Biochemist: The target is a DUF3969 family protein from Pseudomonas, possibly just one domain of it, and the binder is a 69-residue minibinder.

Target sequence: MGLILPEIGFQCTIFRARAGRCLMLRLSRGGAMQVDERFVVDSAESSALDKFFSVVVVGLAFALKEKSISVVEAERILFSPYMATQLARSRCSSGLVDLIERGCELEDVESLIPNQFPDVIDGIIKDSLSEIKKIEEILQDGQRLFAKKLCN

Starting binder: GRELALEYLAAMRALRKRVRRPEEFYRAAYELMKRFLKNGGVSPDLRPYLIRRMEKFGFMFDFYRRMRR

Predicted complex (target, then binder):
């Protein structure tokens, strides 16, 4: 089965482990072998991951506050149990992991207690900025957080 | 009504702290939803939402279970 659900396909593009046996690989295309290039967050230091993802939390929360994205989109990007687990396993701070888990509650908050949604979003923004302030300047001159990787 | 929604939110928060692995989390969340839906205090307004959440948790459980292969 090479059919990818829309939600799954989006996530696979970002975190693809392999293209495997998807329909695209069964194509009758007469081309040469193709190599995927992807940008990945590539850092051995957990503090760089902490700061980067805490900044991403600020951006997602602000976009939610301004109604520029939906809660479901934010879940697809970062606010999922999967991401909470991956960041914890990468030795990111408990403060960041807590923020991801609070993001996971947003669909329920919006649906069941919507009058509290703005306050919950504001709290996430405030605490994310506090997490950023705890972390000293990351990366030295010439270093970059993102790397290109060739994936097949 | 609203009291039960807050109980649901608290139960989900506790579950997220206790179970971090996605497959196990969605399995436990599905079972939790089944228990809530059998509770006689679930209001007609809350029930449809809980049913949709249970279905999503079941879908996500199956998705993460298959990813491990």
């Amino acid at each position: 089965m090479g059919l990818i659900l829309p939600e799954i396909g989006f996530q696979c593009t970002i975190f693809r482990a392999r293209a495997g046996r998807c329909l695209m690989l069964r194509l009758s295309r007469g081309g040469a072998m193709q190599v995927d290039e992807r940008f990945v967050v590539d850092s051995a230091e957990s503090s760089a991951l902490d700061k980067f993802f805490s900044v991403v939390v600020v951006g997602l929360a602000f976009a939610l506050k301004e109604k520029s994205i939906s809660v479901v989109e934010a879940e697809r990007i970062l606010f999922s149990p999967y991401m909470a687990t991956q960041l914890a396993r990468s030795r990111c701070s408990s403060g960041l992991v807590d923020l991801i888990e609070r993001g996971c509650e947003l669909e329920d908050v919006e649906s069941l207690i919507p009058n509290q949604f703005p306050d919950v979003i504001d709290g996430i923004i405030k605490d994310s900025l506090s997490e950023i302030k705890k972390i000293e300047e990351i990366l030295q001159d010439g270093q970059r957080l993102f790397a290109k990787k060739l994936c097949n | 009504g609203r009291e039960l929604a807050l109980e649901y939110l608290a139960a989900m928060r506790a579950l997220r702290k206790r179970v971090r692995r996605p497959e196990e989390f969605y399995r436990a969340a599905y079972e939790l939803m089944k228990r809530f839906l059998k509770n006689g205090g679930v209001s007609p307004d809350l029930r449809p939402y809980l049913i949709r959440r249970m279905e999503k948790f079941g879908f996500m459980f199956d998705f993460y279970r298959r990813m491990r292969r």

What is the site like?

Structural biologist: It is mostly helical. The target presents an acidic stretch, including E101, E105, E107 and D108, along with nonpolar surfaces at P81 and Y82 and at L112 and I113. Every structure and every verdict on binding here is computed rather than measured.

Biochemist: Could the replacement Y26V cost the binder some of its grip on the target?

Structural biologist: Yes, the predicted grip loosens. Y26, in binder helix 2, rests against target P81, whereas valine makes no lasting contact, probably for lack of reach. Elsewhere, binder P22 picks up target P81 and binder Y64 hydrogen-bonds to the target's Y82 backbone, but binder L6 leaves target I113. The starting design remains the current lead.

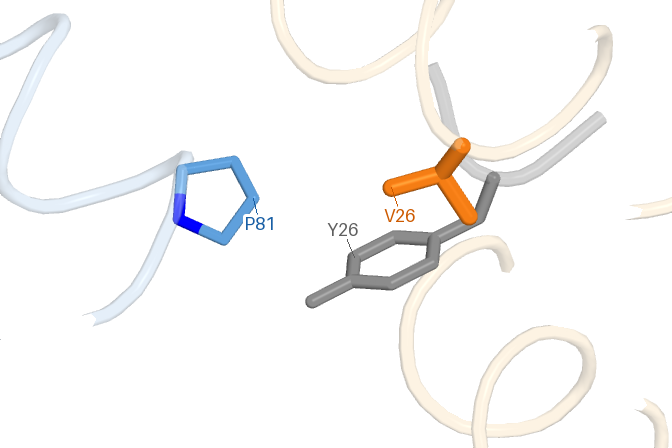
Y26V beside target P81, with the old side chain gray, the new one orange and target residues blue. Dashes in these pictures mark polar contacts in a single prediction; the discussion ignores those that don't recur across predictions.

Biochemist: If we introduce R16V and R53Y, should we expect the binder to improve?

Structural biologist: No, expect a steep decline. R16 in binder helix 1 hydrogen-bonds to the target's C104 backbone and lies against C104 and E105. R53 in helix 3 forms salt bridges with target E107 and D108. The variant cannot be placed reliably. Removing positive charges from an acidic site is a plausible cause, though neither replacement can be singled out.

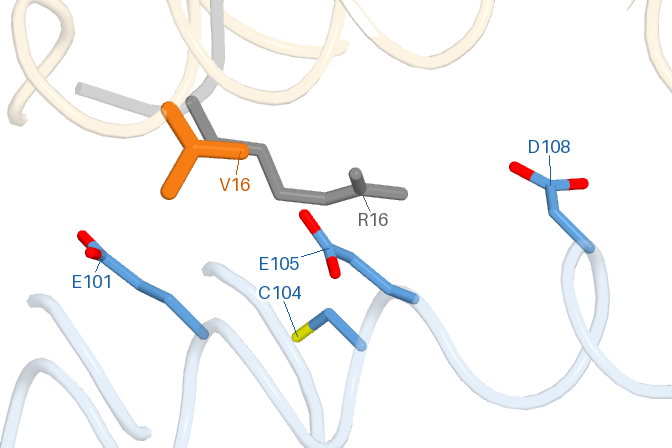
R16V laid onto the earlier design's pose, near target E101, C104, E105 and D108.

Biochemist: After A5G, R13L and Y49F, does binding go down?

Structural biologist: Yes, predicted binding goes down sharply. In the current lead, A5 touches target L112, R13 pairs with target E105, and Y49 hydrogen-bonds to target D108. The replacements remove a methyl group and a charge from helix 1 and a hydroxyl from helix 3. Any of these losses could matter, and the new contacts are too uncertain to tell.

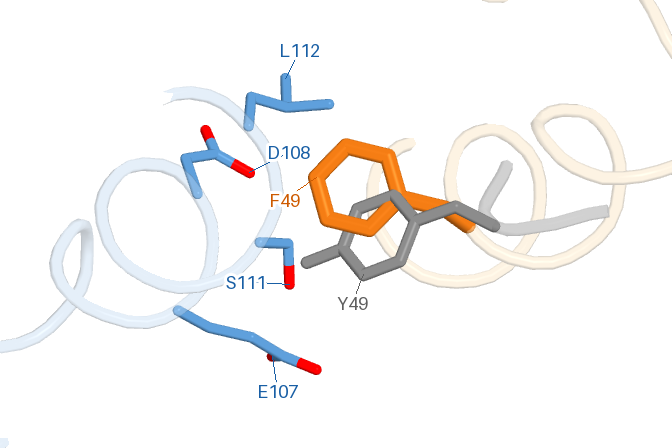
Y49F with target E107, D108, S111 and L112.

Biochemist: Could G58L, F59A and F63M weaken the binder's hold?

Structural biologist: Yes, the modelled hold becomes far weaker, with no trustworthy bound arrangement. None of these helix 3 residues keeps a steady contact with the target beforehand, so the contacts do not explain the result.

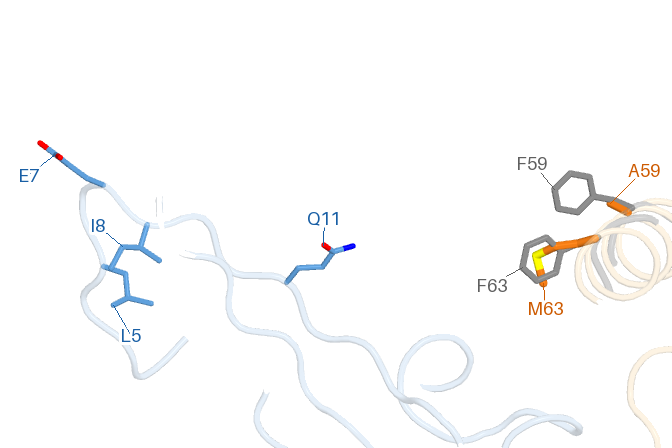
F59A and F63M with target L5, E7, I8 and Q11.

Biochemist: Should we expect an improvement from A5I with Y49H?

Structural biologist: Yes, an improvement is expected. Binder I5 meets target L112 as alanine does, but offers more nonpolar surface. H49 keeps the tyrosine's hydrogen bond to target D108 and its packing against D108, S111 and L112, while adding a hydrogen bond to S111. Binder R52 also bonds to that serine, although binder L6 loses target I113.

Histidine's ring nitrogens may suit this polar spot, but the gain belongs to the pair. Both replacements enter the current lead.

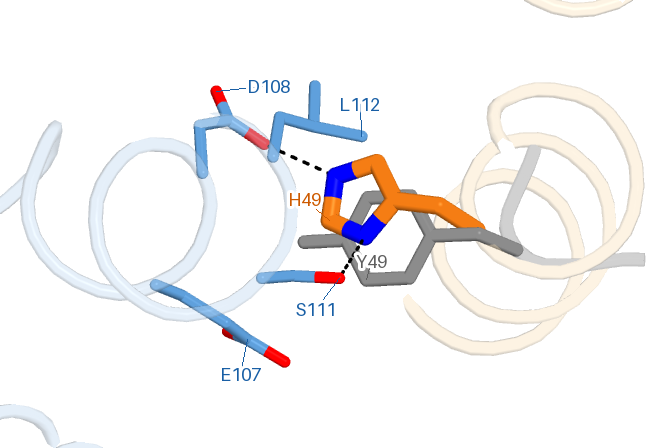
Y49H among target E107, D108, S111 and L112.

Biochemist: Does binding fall after R16V and F59N?

Structural biologist: Yes, it is predicted to fall. Binder V16 touches target E101 and C104, but cannot reproduce the arginine's hydrogen bond to the C104 backbone or the salt bridge it makes to target D108 in the current lead. Binder R52 also lets go of target S111. Position 59 stays off the target, so I suspect the lost arginine, without excluding F59N.

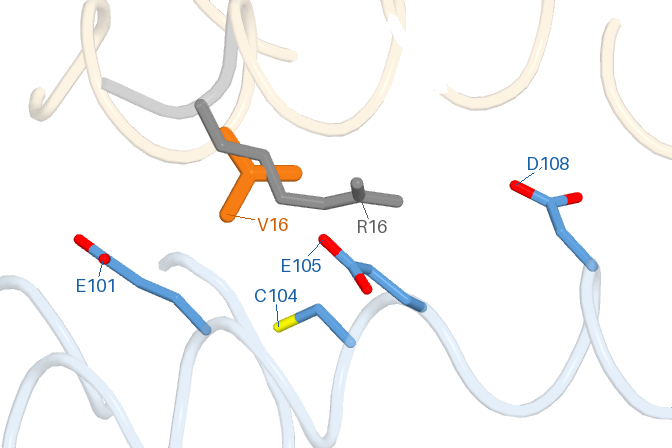
R16V with target E101, C104, E105 and D108.

Biochemist: Could D62M cost the binder some grip?

Structural biologist: No, the computed grip stays about as before. Neither aspartate nor methionine at this helix 3 position engages the target consistently, which may be why removing the charge matters little.

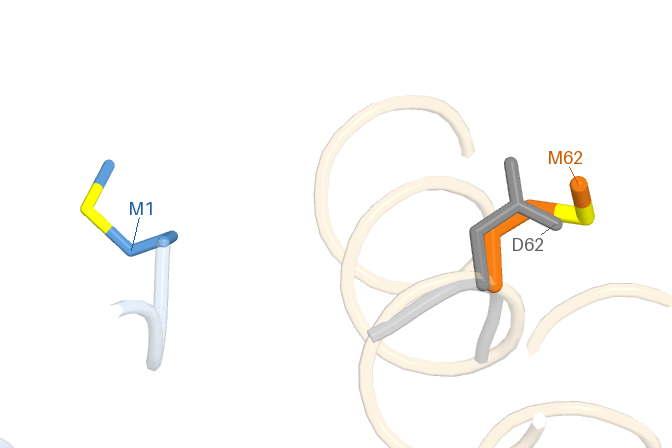
D62M with target M1.

Biochemist: If we introduce M12W, should the binder improve?

Structural biologist: No, expect a large decline. M12 in binder helix 1 only grazes target D108, and the tryptophan variant has no dependable docking position. Position 12 lies between the binder's contact residues Y8 and R16, so a bulky, rigid ring might crowd the interface or disturb the binder's own packing.

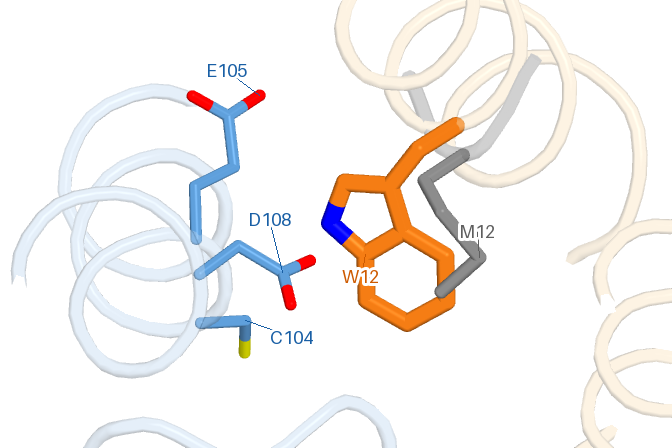
M12W near target C104, E105 and D108.

Biochemist: With I5M, Y8H and D62W, does binding drop?

Structural biologist: Yes, the predicted drop is large. In helix 1 of the current lead, I5 and Y8 both lean on target L112, and Y8 also touches and hydrogen-bonds to target D108. D62 has no regular partner on the target. The shorter histidine may fail to span the tyrosine's contacts, but the variant's placement is unresolved and the replacements cannot be separated.

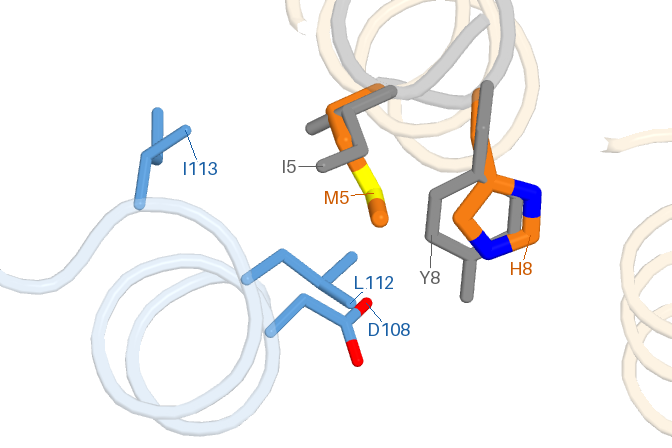
Y8H and I5M with target D108, L112 and I113.

Biochemist: Could R53Q loosen the grip?

Structural biologist: No, the predicted grip tightens. Binder R53 lies against target E107 and forms salt bridges with E107 and D108, while glutamine makes a hydrogen bond to E107. Giving up salt bridges looks costly, so the contacts alone do not explain the gain. Perhaps a smaller, neutral side chain fits more easily or costs less to remove from water. Q53 joins the current lead.

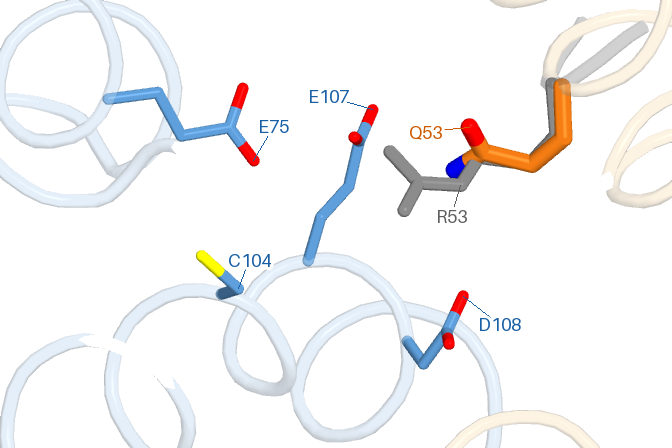
R53Q with target E75, C104, E107 and D108.

Biochemist: Would you expect K17D, P22G and D45L to improve the binder?

Structural biologist: No, expect a decline. Binder K17 forms salt bridges with target D98 and E101; aspartate loses them and brings a like charge toward those acids. In helix 2, G22 trades proline's contact with target Y82 for a backbone hydrogen bond to target T85. L45 settles against target L112, which D45 only brushes.

Binder Y8 and R16 also lose their polar links to target D108, and binder H49 its bond to target S111. The charge reversal is one plausible contributor.

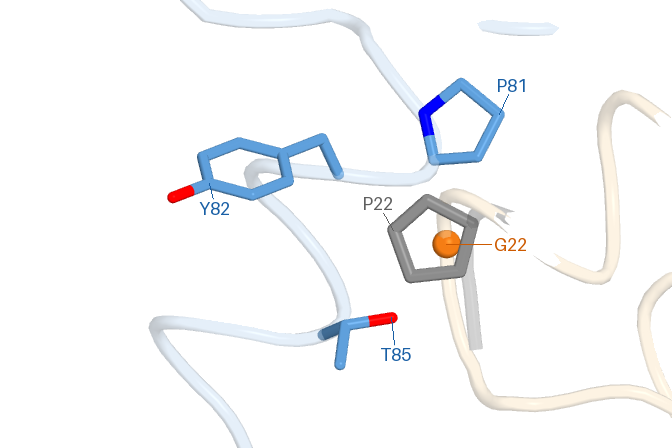
P22G with target P81, Y82 and T85.

Biochemist: After V42I, P48A and F63M, does binding go down?

Structural biologist: No, predicted binding goes up instead, and all three pass into the current lead. Loop position 42 and helix 3 positions 48 and 63 make no sustained target contact before or after, and binder R16 loses its salt bridge to target D108. The contacts therefore offer no explanation. Alanine might steady the helix better than proline, but that is conjecture.

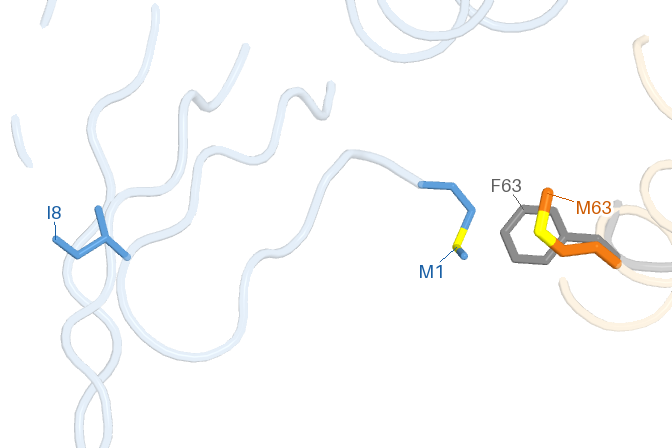
F63M with target M1 and I8.

Biochemist: Could A14K, P22L and G58F cost some of the hold?

Structural biologist: No, the modelled hold is about the same. Binder L22 covers target P81 as well as Y82, the proline's partner, while positions 14 and 58 remain uninvolved. Binder R16 regains its bridge to target D108, and binder R21 no longer sits near the like charge of target R89. However, binder Y8 loses its hydrogen bond to target D108, and binder Y64 leaves target Y82. These changes may cancel out, and the current lead stands.

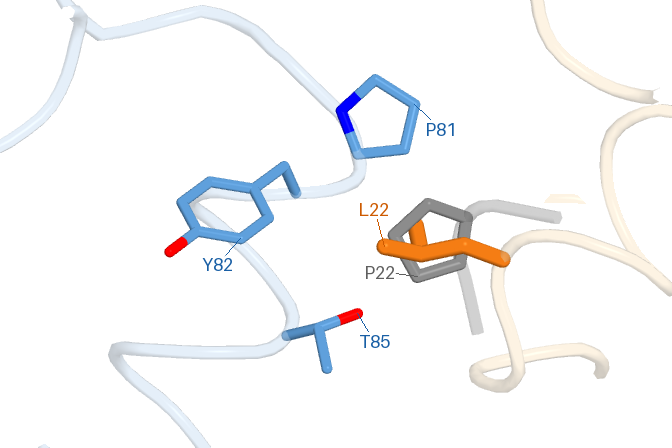
P22L with target P81, Y82 and T85.

Biochemist: If we introduce F59A alone, should we expect improvement?

Structural biologist: No, expect no meaningful change, so F59 stays. Neither side chain holds a contact with the target. The ring seems dispensable in this background, which argues against blaming F59A alone for the earlier step that includes it.

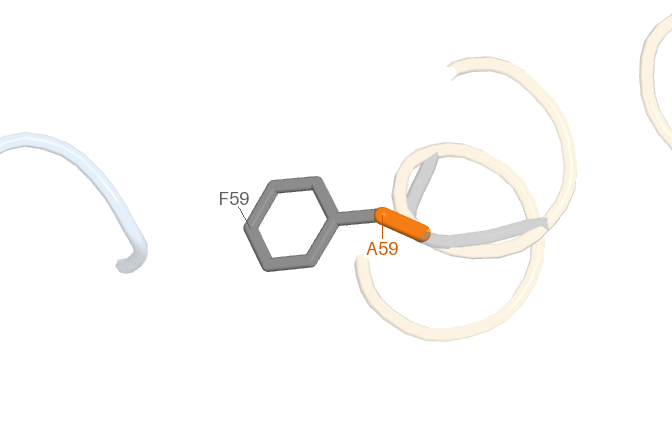
F59A, with the old binder laid onto the new pose and no target residue close enough to draw.

Biochemist: Does binding decrease with L9V and H49L?

Structural biologist: Yes, computed binding decreases greatly. Binder L9 sits against target D108 and I113, whereas the shorter valine only skims target E105 and L112. L49 still touches target S111 and L112, but loses the histidine's hydrogen bonds and its packing against D108. Binder Y8 also disengages from that aspartate.

Binder R16 recovers its bridge to target D108, and binder R21 clears target R89, but apparently these cannot offset the losses.

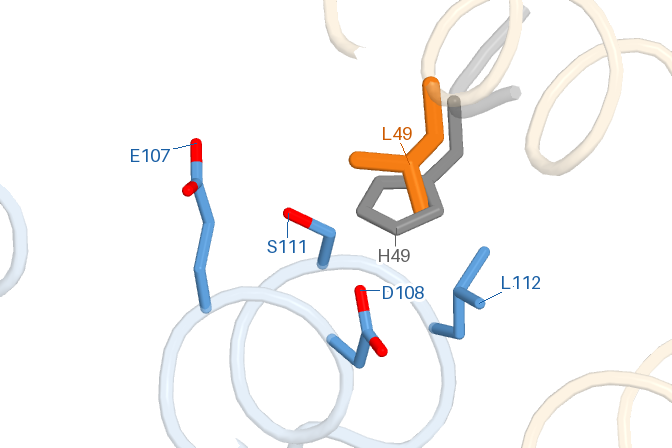
H49L with target E107, D108, S111 and L112.

Biochemist: Could R16P, H49N and K56Q reduce the grip?

Structural biologist: Yes, the predicted grip loosens drastically, and no credible complex emerges. Proline removes the arginine that bonds to the target's C104 backbone and may distort helix 1. Asparagine may not reach target D108 and S111 as H49 does, and glutamine lacks the charge with which K56 pairs with target E75 and E107. Their individual shares are unknown.

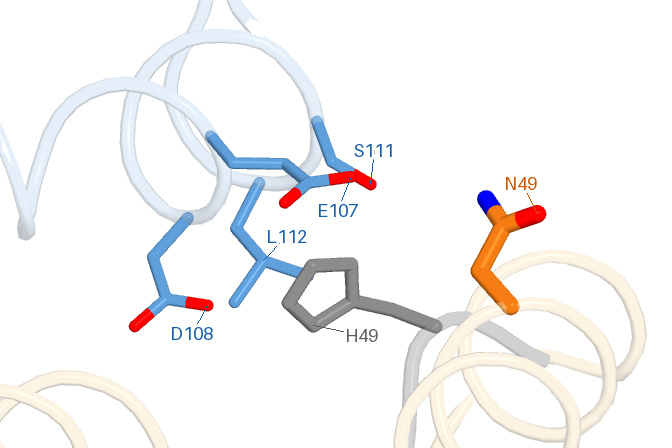
H49N laid onto the earlier design's pose, near target E107, D108, S111 and L112.

Biochemist: Should we expect a better binder from R16K, D45N and Y64F?

Structural biologist: No, expect a much worse one. Binder K16 keeps the charge but rests on target E101, giving up the arginine's hold on target C104 and E105, and binder R20 loses its salt bridge to target E101. N45 only brushes target S111 and L112, and F64 retains the contact with target Y82. The contacts change most around position 16, suggesting that arginine's shape and hydrogen bonding matter, though this step does not isolate it.

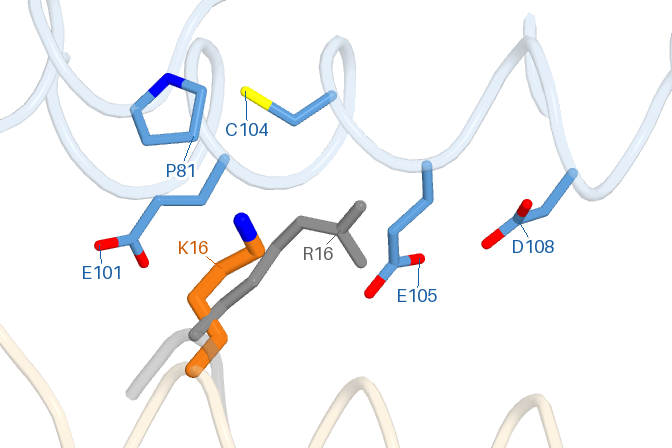
R16K with target P81, E101, C104, E105 and D108.

Biochemist: Which design is best overall?

Structural biologist: The one carrying A5I, V42I, P48A, Y49H, R53Q and F63M. It is predicted to bind far better than the start, with a confidently modelled interface.

Final binder: GRELILEYLAAMRALRKRVRRPEEFYRAAYELMKRFLKNGGISPDLRAHLIRQMEKFGFMFDMYRRMRR

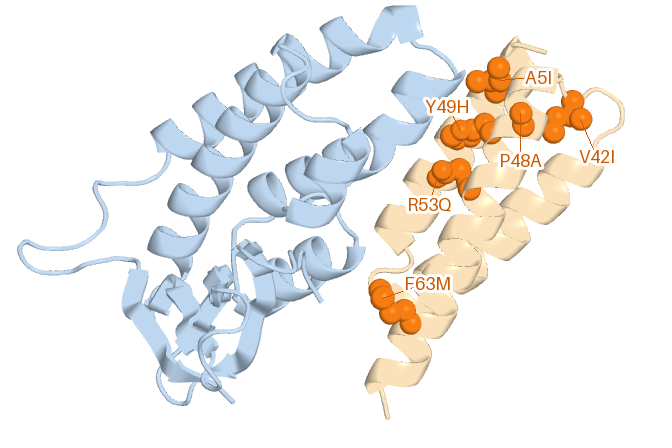
The whole final complex, with the target pale blue, the binder pale orange and side chains that differ from the start as orange spheres.

Biochemist: What does this target want from a binder?

Structural biologist: The predictions favor positive side chains along its acids: binder R13 at target E105, K17 at D98 and E101, R20 at E101, and K56 at E75 and E107. They favor keeping binder R16 against the target's C104 backbone, since every variant replacing it fares worse, although always alongside other replacements. Charge is not preferred everywhere: glutamine beats arginine at binder position 53, even though it has no steady contact in the final complex.

Around target D108 and S111, the favored design supplies hydrogen bonds from Y8, H49 and R52. Nonpolar packing completes the interface, with binder I5, L9 and L46 on the target's L112 and I113 patch, and binder P22, F25, Y26 and Y64 on its P81 and Y82 patch.

The predictions argue against tryptophan at binder position 12 and valine at 26. More tentatively, because the evidence comes from combined replacements, they discourage an acid at 17, a shorter side chain at 9, and a side chain at 49 that cannot hydrogen-bond.